# Reshaping a minibinder against NADH-quinone oxidoreductase subunit C

The starting design is a 77-residue helical minibinder that rests its first and third helices against NADH-quinone oxidoreductase subunit C from Syntrophomonadaceae.

The target sequence, possibly one domain of the protein: MQNKEMLEKLAASFGTALKIEADNFYDILVIEREKLHELCDILKNEWGFNYLVNLSSVDYKDRFEVIYHIHSIPENNKIAVKTVLDRDNPTVSTVSDIWKTADWQEREVYDLMGINFAGHPNLIRILLPDDFVGHPLRKDFKIN

The starting binder: MSEEEKEKKKEKQINALFEALEKYIALQSYRMGMEKRFGPLGEELKQLKEEYKKKDKKEKEKIQEAVLDFADKLPKQ

This is the structural model for those sequences.
Amino acid sequence: MQNKEMLEKLAASFGTALKIEADNFYDILVIEREKLHELCDILKNEWGFNYLVNLSSVDYKDRFEVIYHIHSIPENNKIAVKTVLDRDNPTVSTVSDIWKTADWQEREVYDLMGINFAGHPNLIRILLPDDFVGHPLRKDFKIN
Amino acid sequence: MSEEEKEKKKEKQINALFEALEKYIALQSYRMGMEKRFGPLGEELKQLKEEYKKKDKKEKEKIQEAVLDFADKLPKQ
């Protein structure tokens, strides 16, 4: 596994704030939302993870998850970062200062799911019209 | 607001939702390289959109509900 040294060091550094999981394609770093930006900064600047491939979110009714799929170019290492947000306060720090592509990918997730990316320079809709009411990928969304 | 104005606004929102979902599916498929997971969903959405255009007002309401249920089918990580 290309990430082994990194994972050991991150686990030591973040302690209980970090849990490491995996699926068939990615090692998954599950991080407390308050530590998300710090983790992402280390991944980019210390470990060369310079390409945010995709940012997505899932509504599990009792909580939201936000998932970042991140690659290193040209090494082609890959990692996922996941954080859990309260449904009543779905807020996490922007990472648009780390990866420029996060600017519009955060807007996509804000637009469809209503996740607030604190500190984002211009967090407005990008897929739906400005006057659209609601966030249609939420499980409780209705058209009125 | 009149009933005609309310219905026109709702129609605009449904059309906007179709367009946004089409774009989102295409972006997810491209970024994650998951054509086998997203391709069939894109085709299903196209069929819903075509049926929405053809149906009378009563049947359109059923399709509106189906579009909202469609969101639950989108692949999750």

Helix 1 supplies most of the interface. Its A20 sits against target L127 and L128, its Y24 lies among target L112, L127 and L137, and its R31 forms a salt bridge with target E108. From helix 3, L68 meets target F141 and A71 meets target L137, which L74 in the binder's tail also touches.

Structures and outcomes here all come from computational prediction, with nothing measured. Each step mutates the best design so far, called the baseline.

## 1. R31Q and L74R

What is the expected affinity change with R31Q and L74R? A decrease, so the baseline stays.

Q31 hydrogen-bonds to target Q105 and the V53 backbone, but gives up the salt bridge to E108. R74 still touches target L137 and adds a hydrogen bond to the S57 backbone. Losing a charge pair could be costly, as could placing a charge beside a leucine.

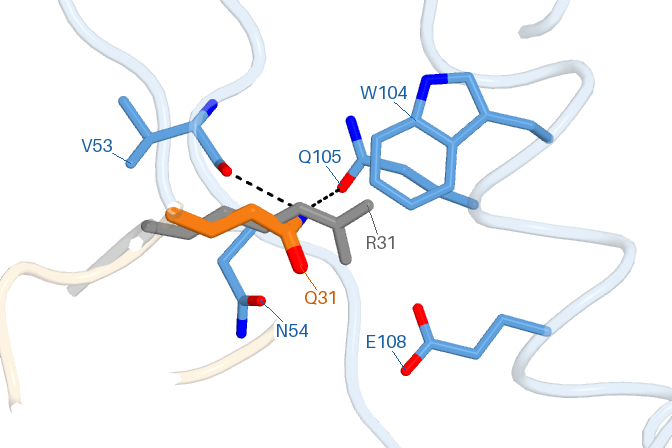
R31Q near target V53, N54, W104, Q105 and E108, with the old side chain gray, the new one orange and target residues blue. Here and below, any dashes link polar atoms that lie close in one sampled model; the text follows the consensus of the predictions, so the two can differ.

## 2. Y24W and Q77H

Do Y24W and Q77H make the association less stable? No, predicted stability is about the same, and neither is kept.

Tryptophan lies against the same target leucines as tyrosine, suggesting that this patch accepts a larger ring. Binder residue 77 leaves target H69 to hydrogen-bond with target D23.

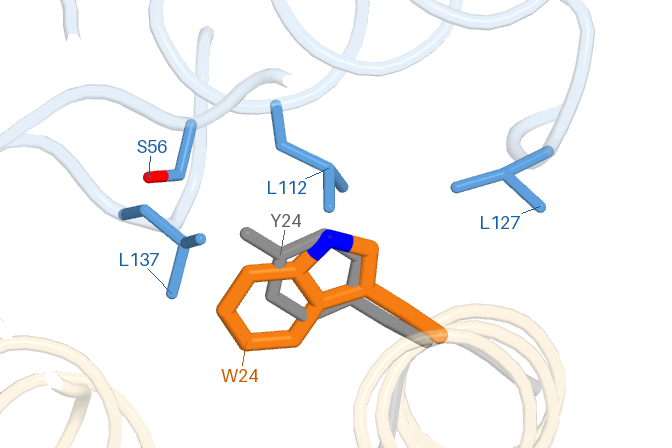
Y24W with target S56, L112, L127 and L137.

## 3. A20E and L68E

Are A20E and L68E harmful or helpful? Harmful, by prediction, and the pair is dropped.

E68 stays against target F141, adding a salt bridge to K142 and a hydrogen bond to the I143 backbone. E20 puts a carboxylate where alanine's methyl group met target L127 and L128. The cost of shielding that charge from water may outweigh the new bonds.

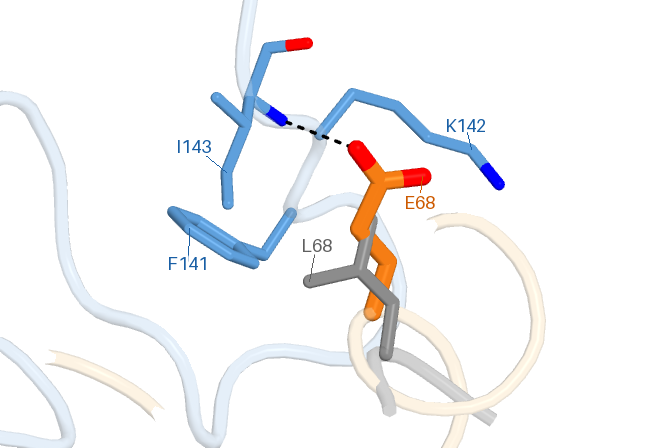
L68E beside target F141, K142 and I143.

## 4. L27N and L68V

With L27N and L68V in the binder, would the complex be more or less stable? About equally stable in the model, so the baseline holds.

L27 only grazes target E108, whereas asparagine hydrogen-bonds to it, with no evident net benefit. The shorter valine at 68 still reaches target F141.

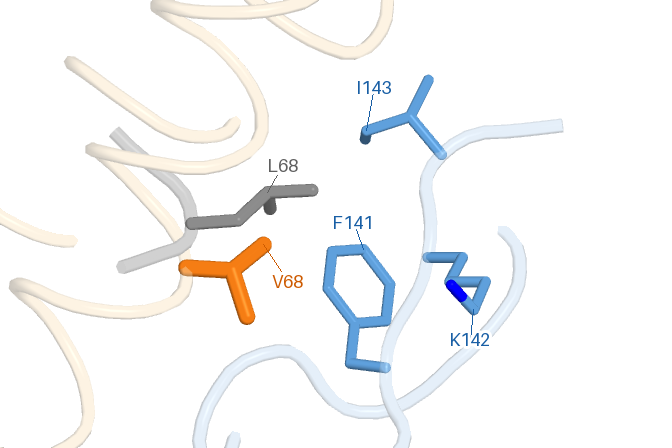
L68V beside target F141, K142 and I143.

## 5. L17M and L21Y

What affinity change is expected from L17M and L21Y? None to speak of, and both are set aside.

M17 keeps leucine's contact with target P136 and extends to F132 and F141. Where L21 only brushed target L137, tyrosine rests on it and on P136, hydrogen-bonding to the proline's backbone. The contacts don't explain why this fuller packing brings no gain.

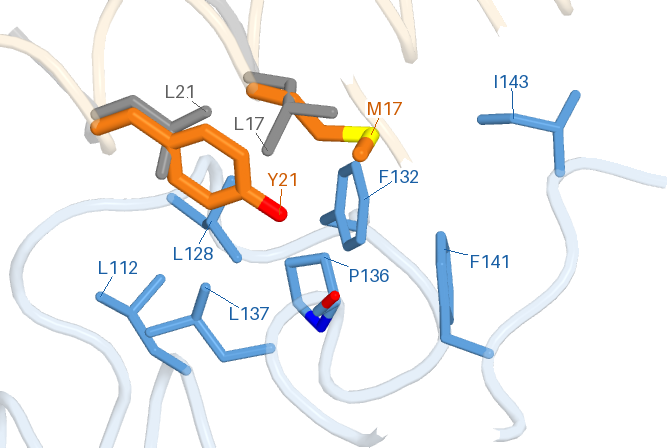
L17M and L21Y with target residues including F132, P136, L137 and F141.

## 6. L68A and K76R

Do L68A and K76R destabilize the association? No, modelled stability is about level, and the baseline stands.

Alanine no longer reaches target F141. R76 loses lysine's contact with target V58, but also its closeness to the like-charged K139. These effects may offset each other, or the lost contacts may matter little.

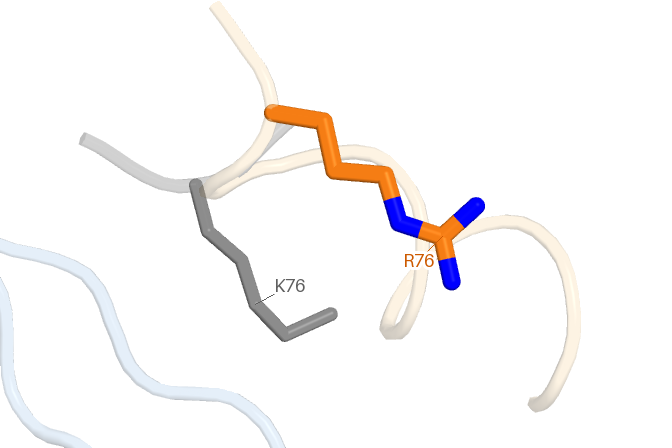
K76R, with the old binder laid onto the new pose and no target residue close enough to draw.

## 7. Y24F and R31K

Do Y24F and R31K hurt or help? Neither, the prediction suggests, so they are not carried forward.

F24 stays against target L112 and L127 while trading L137 for E108. K31 preserves the salt bridge to target E108 and hydrogen-bonds to N54. An aromatic ring and a positive charge both survive, which may be why the pair is tolerated.

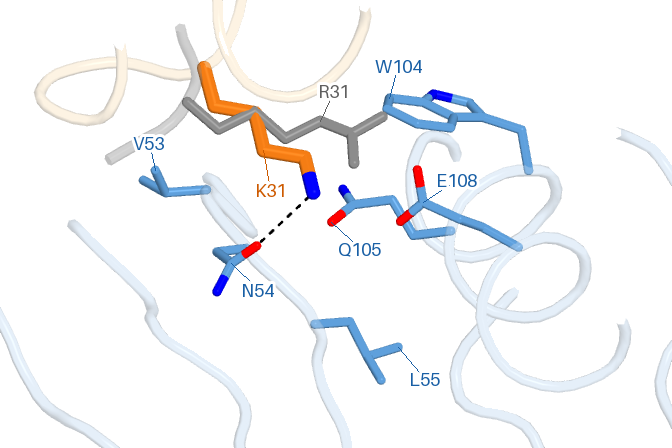
R31K with target V53, N54, W104 and E108 among its neighbours.

## 8. A16R and Q77W

Would A16R and Q77W leave the complex more or less stable? About equally stable, as computed, and the baseline is unchanged.

R16 keeps alanine's contact with target P129, reaches F132 and forms a salt bridge with D131. W77 stays on target H69, adding I67 and a hydrogen bond to S56. Such polar bonds compete with water, which may limit their worth.

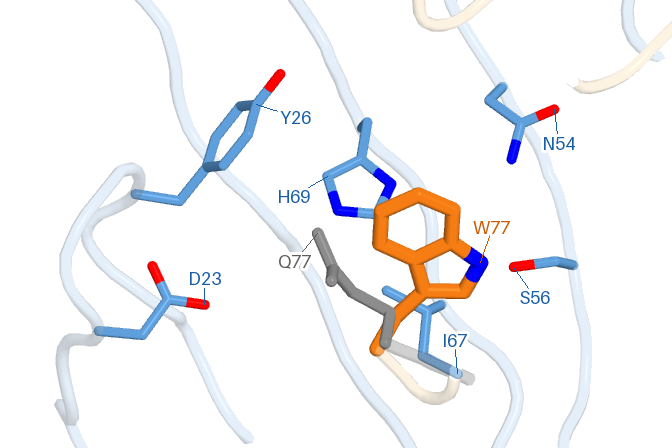
Q77W with target residues including S56, I67 and H69.

## 9. L21F and Q77R

How is affinity expected to change with L21F and Q77R? Hardly at all, so neither stays.

F21 turns a glancing touch on target L137 into packing against P136 and L137, much as tyrosine did. R77 exchanges target H69 for a salt bridge with target D23. The binder's last residue seems able to switch partners with little consequence.

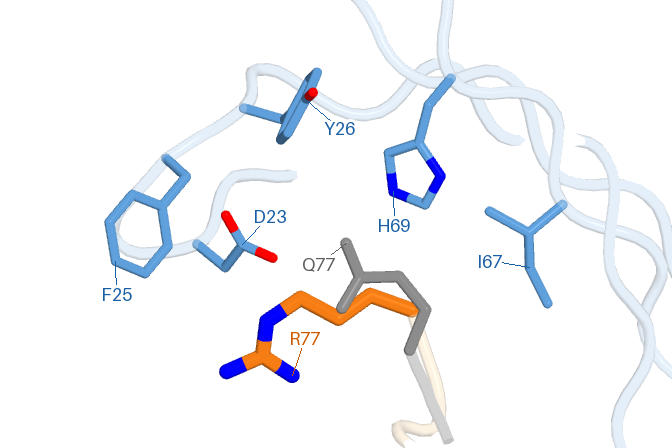
Q77R near target D23, F25, Y26, I67 and H69.

## 10. A20Q and L74V

Do A20Q and L74V make the association less stable? Yes, predicted stability falls, and both are discarded.

Q20 meets target L127 and L128 as alanine did, but is longer and polar. As with E20, binder K23 loses its contact with target L127, hinting at crowding. Meanwhile V74 lets go of target L137 and only skims N54, so either mutation could be responsible.

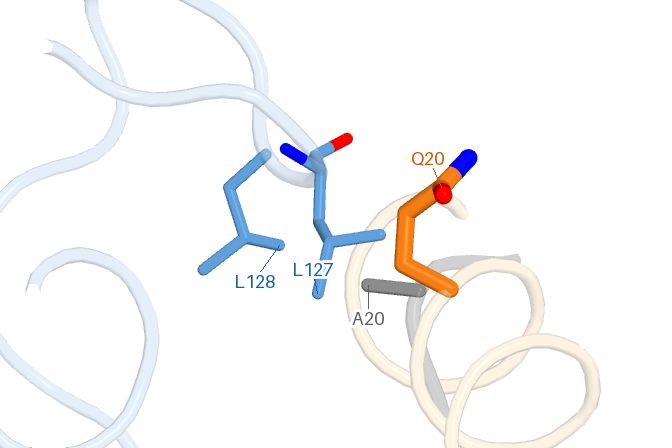
A20Q against target L127 and L128.

## 11. Y24R and R31M

Are Y24R and R31M harmful or helpful? Very harmful, in the model, so the baseline remains.

M31 touches target W104 but cannot form a salt bridge with E108. R24 takes over that pairing, bringing a charge beside target L112 and L127 and losing L137. The whole binder shifts. A relocated salt bridge apparently cannot replace the original arrangement of ring and charge.

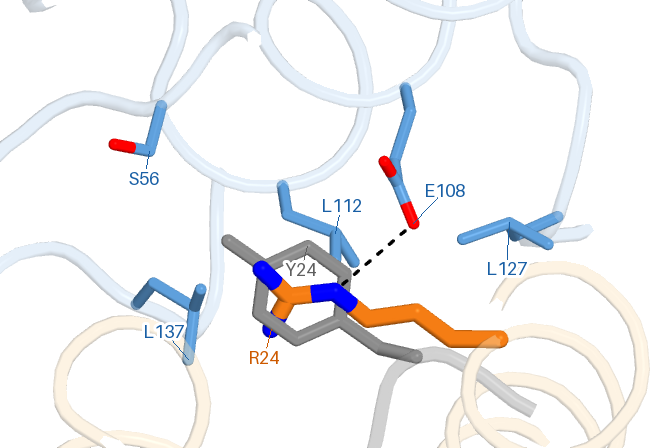
Y24R with target S56, E108, L112, L127 and L137.

## 12. Q64E and Q77H

If Q64E and Q77H went into the binder, would the complex be more or less stable? More stable, by prediction, and this becomes the baseline.

Residue 64 has no lasting target contact before or after, and H77 only brushes target I67 and H69, where glutamine rested on H69. The contacts don't explain the gain, though longer-range attraction between E64 and target K142 is conceivable.

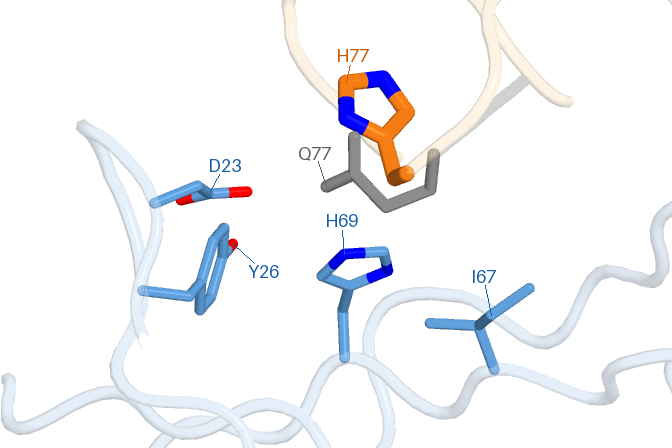
Q77H near target D23, Y26, I67 and H69.

## 13. I14M and K54I

What is the expected affinity change with I14M and K54I? An increase, and both join the baseline.

M14 rests on target I143, as isoleucine did. Binder position 54, on helix 2, holds no consistent target contact in either form. Flexible methionine might fit more comfortably, or I54 might steady the binder's fold, but the contacts settle neither idea.

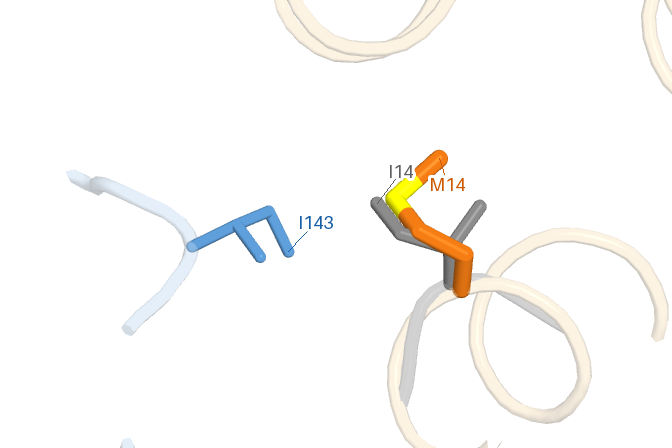
I14M against target I143.

## 14. A20K and L74F

Do A20K and L74F weaken the association? Yes, it is predicted to be far less stable, and the pair is rejected.

K20 places a long, charged side chain on target L127 and L128. Binder K23 again loses target L127, and binder Y24 loses target L137. F74, though hydrophobic, makes only faint contact with target L137, so shape may matter at both positions.

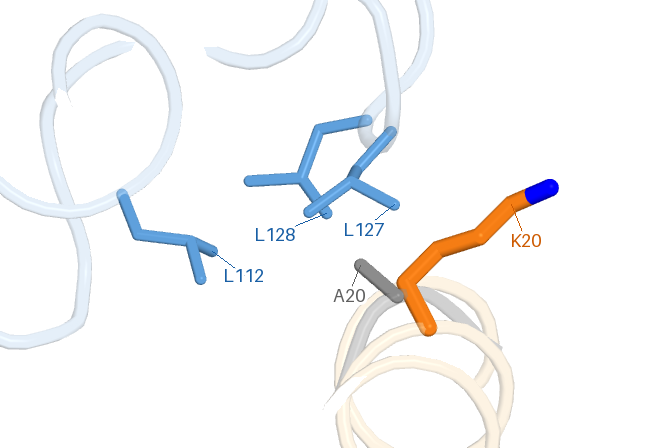
A20K with target L112, L127 and L128.

## 15. Y24W and F70L

Are Y24W and F70L a help or a hindrance? Neither, as modelled, and the baseline carries on without them.

W24 again covers the target leucines, now touching E108 too, while residue 70 has no regular target partner either way. Binder A71 and L74 both lose target L137, but binder E64 gains target I143, so the changes may roughly balance.

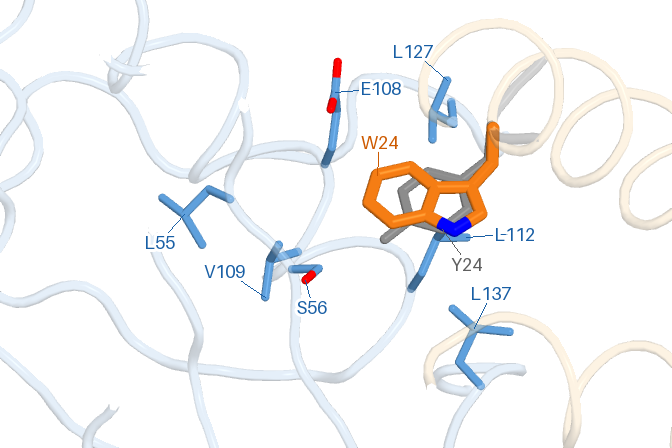
Y24W with target residues including E108, L112, L127 and L137.

## 16. A20W and M32A

Would the complex be more or less stable with A20W and M32A? Far less stable, by computation, so neither is kept.

W20 spreads beyond target L127 and L128 onto L112, binder Y24 loses target L112 and L127, and the binder changes position. The bulky ring appears to compete with Y24 for one patch. A32 also gives up methionine's contacts with target N54 and H69, which may add to the damage.

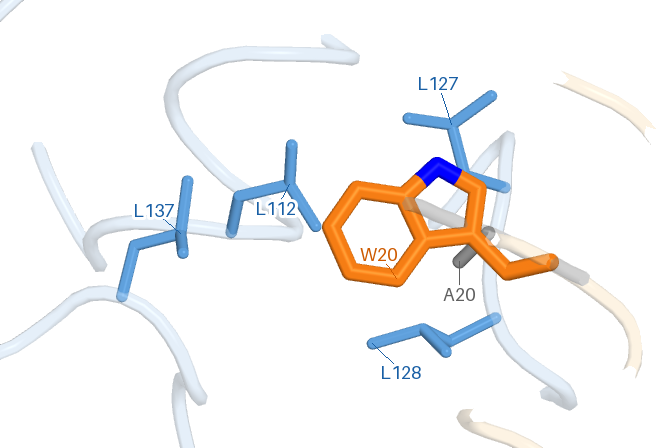
A20W among target L112, L127, L128 and L137.

## 17. A16R and L74Y

What should A16R and L74Y do to affinity? A large decrease is predicted, and the baseline stays.

R16 makes the same contacts as in step 8, including the salt bridge to target D131. Y74 leaves target L137 and scarcely reaches S57. The earlier tolerance of A16R casts suspicion on L74Y, although that step had a different partner mutation and baseline.

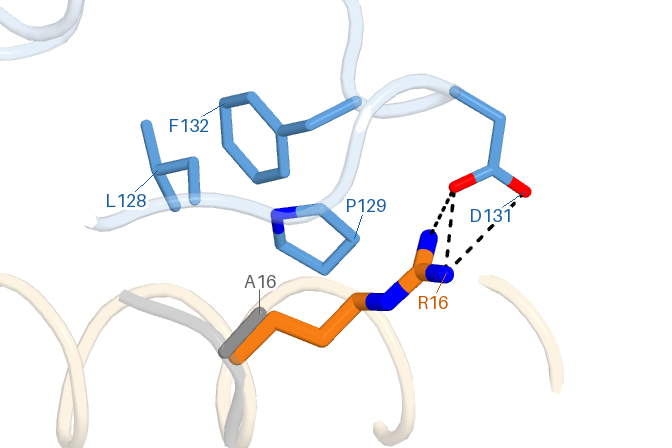
A16R with target L128, P129, D131 and F132.

## 18. F70L and A71I

Do F70L and A71I make the association less stable? No, it is predicted to become more stable, and both enter the baseline.

Alanine at 71 touched only target L137, while isoleucine covers P136 as well. Residue 70 still has no firm target contact. As in step 15, binder E64 gains target I143 and binder L74 loses target L137. Fuller hydrophobic packing at 71 is a plausible cause, but A71I is never tested alone.

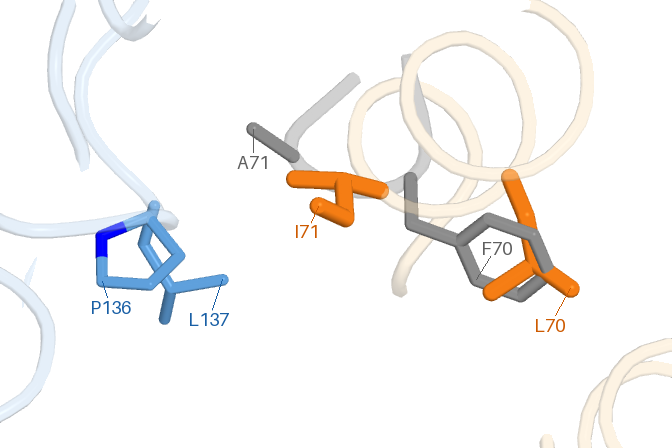
A71I and F70L with target P136 and L137.

## 19. G42A and E65Q

Are G42A and E65Q harmful or helpful? Neither, going by the prediction, so they are left out.

Neither position engages the target consistently, before or after. Alanine generally suits a helix better than glycine, but no benefit shows for this pair.

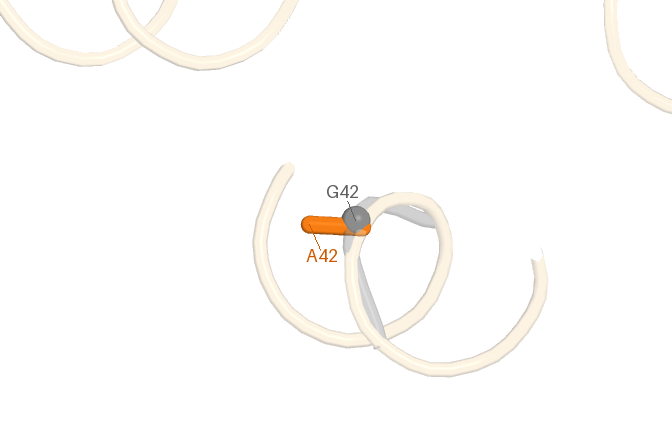
G42A, with no target residue close enough to draw.

## The resulting design

The best design comes from step 18 and carries I14M, K54I, Q64E, F70L, A71I and Q77H. It is predicted to bind far better than the start, and its interface is modelled with confidence.

Its sequence: MSEEEKEKKKEKQMNALFEALEKYIALQSYRMGMEKRFGPLGEELKQLKEEYKIKDKKEKEKIEEAVLDLIDKLPKH

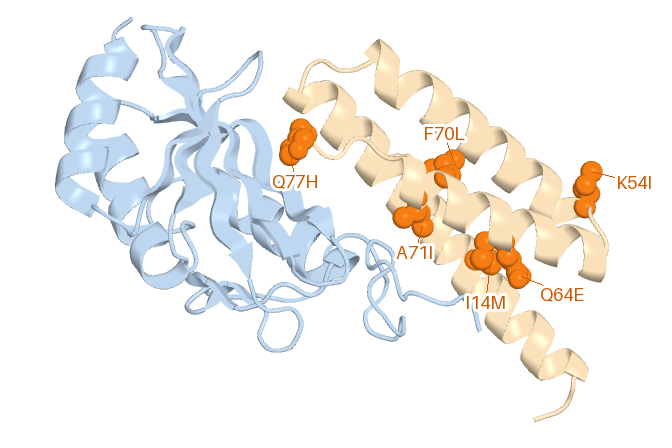
The whole final complex, with the target pale blue, the binder pale orange and side chains that differ from the start as orange spheres.

## What this target wants from a binder

The predictions favor a close hydrophobic fit flanked by well-placed charges. Since mutations come in pairs throughout, each positional preference is an inference.

On binder helix 1, they favor a small residue at 20 against target L127 and L128: every variant with glutamate, glutamine, lysine or tryptophan there fares worse. Position 24 suits an aromatic ring on the target's leucine patch, whether tyrosine, phenylalanine or tryptophan. Position 31 suits arginine or lysine, paired with target E108.

Toward the binder's other end, the favored design has isoleucine at 71 over target P136 and L137, together with leucine at 70. Leucine is the safest choice at 74, where every replacement belongs to a poorer variant. Its contact with target L137 cannot be the whole reason, since the best design lacks it. Binder M14 with I54, and E64 with H77, are worth keeping as pairs, though their predicted benefit is unexplained.

The things to avoid are bulk at 20, charge against the leucine patch and loss of the positive charge at 31. Extra contacts are no guarantee either: variants that add them at binder positions 16, 17, 21 and 27 bring no predicted gain.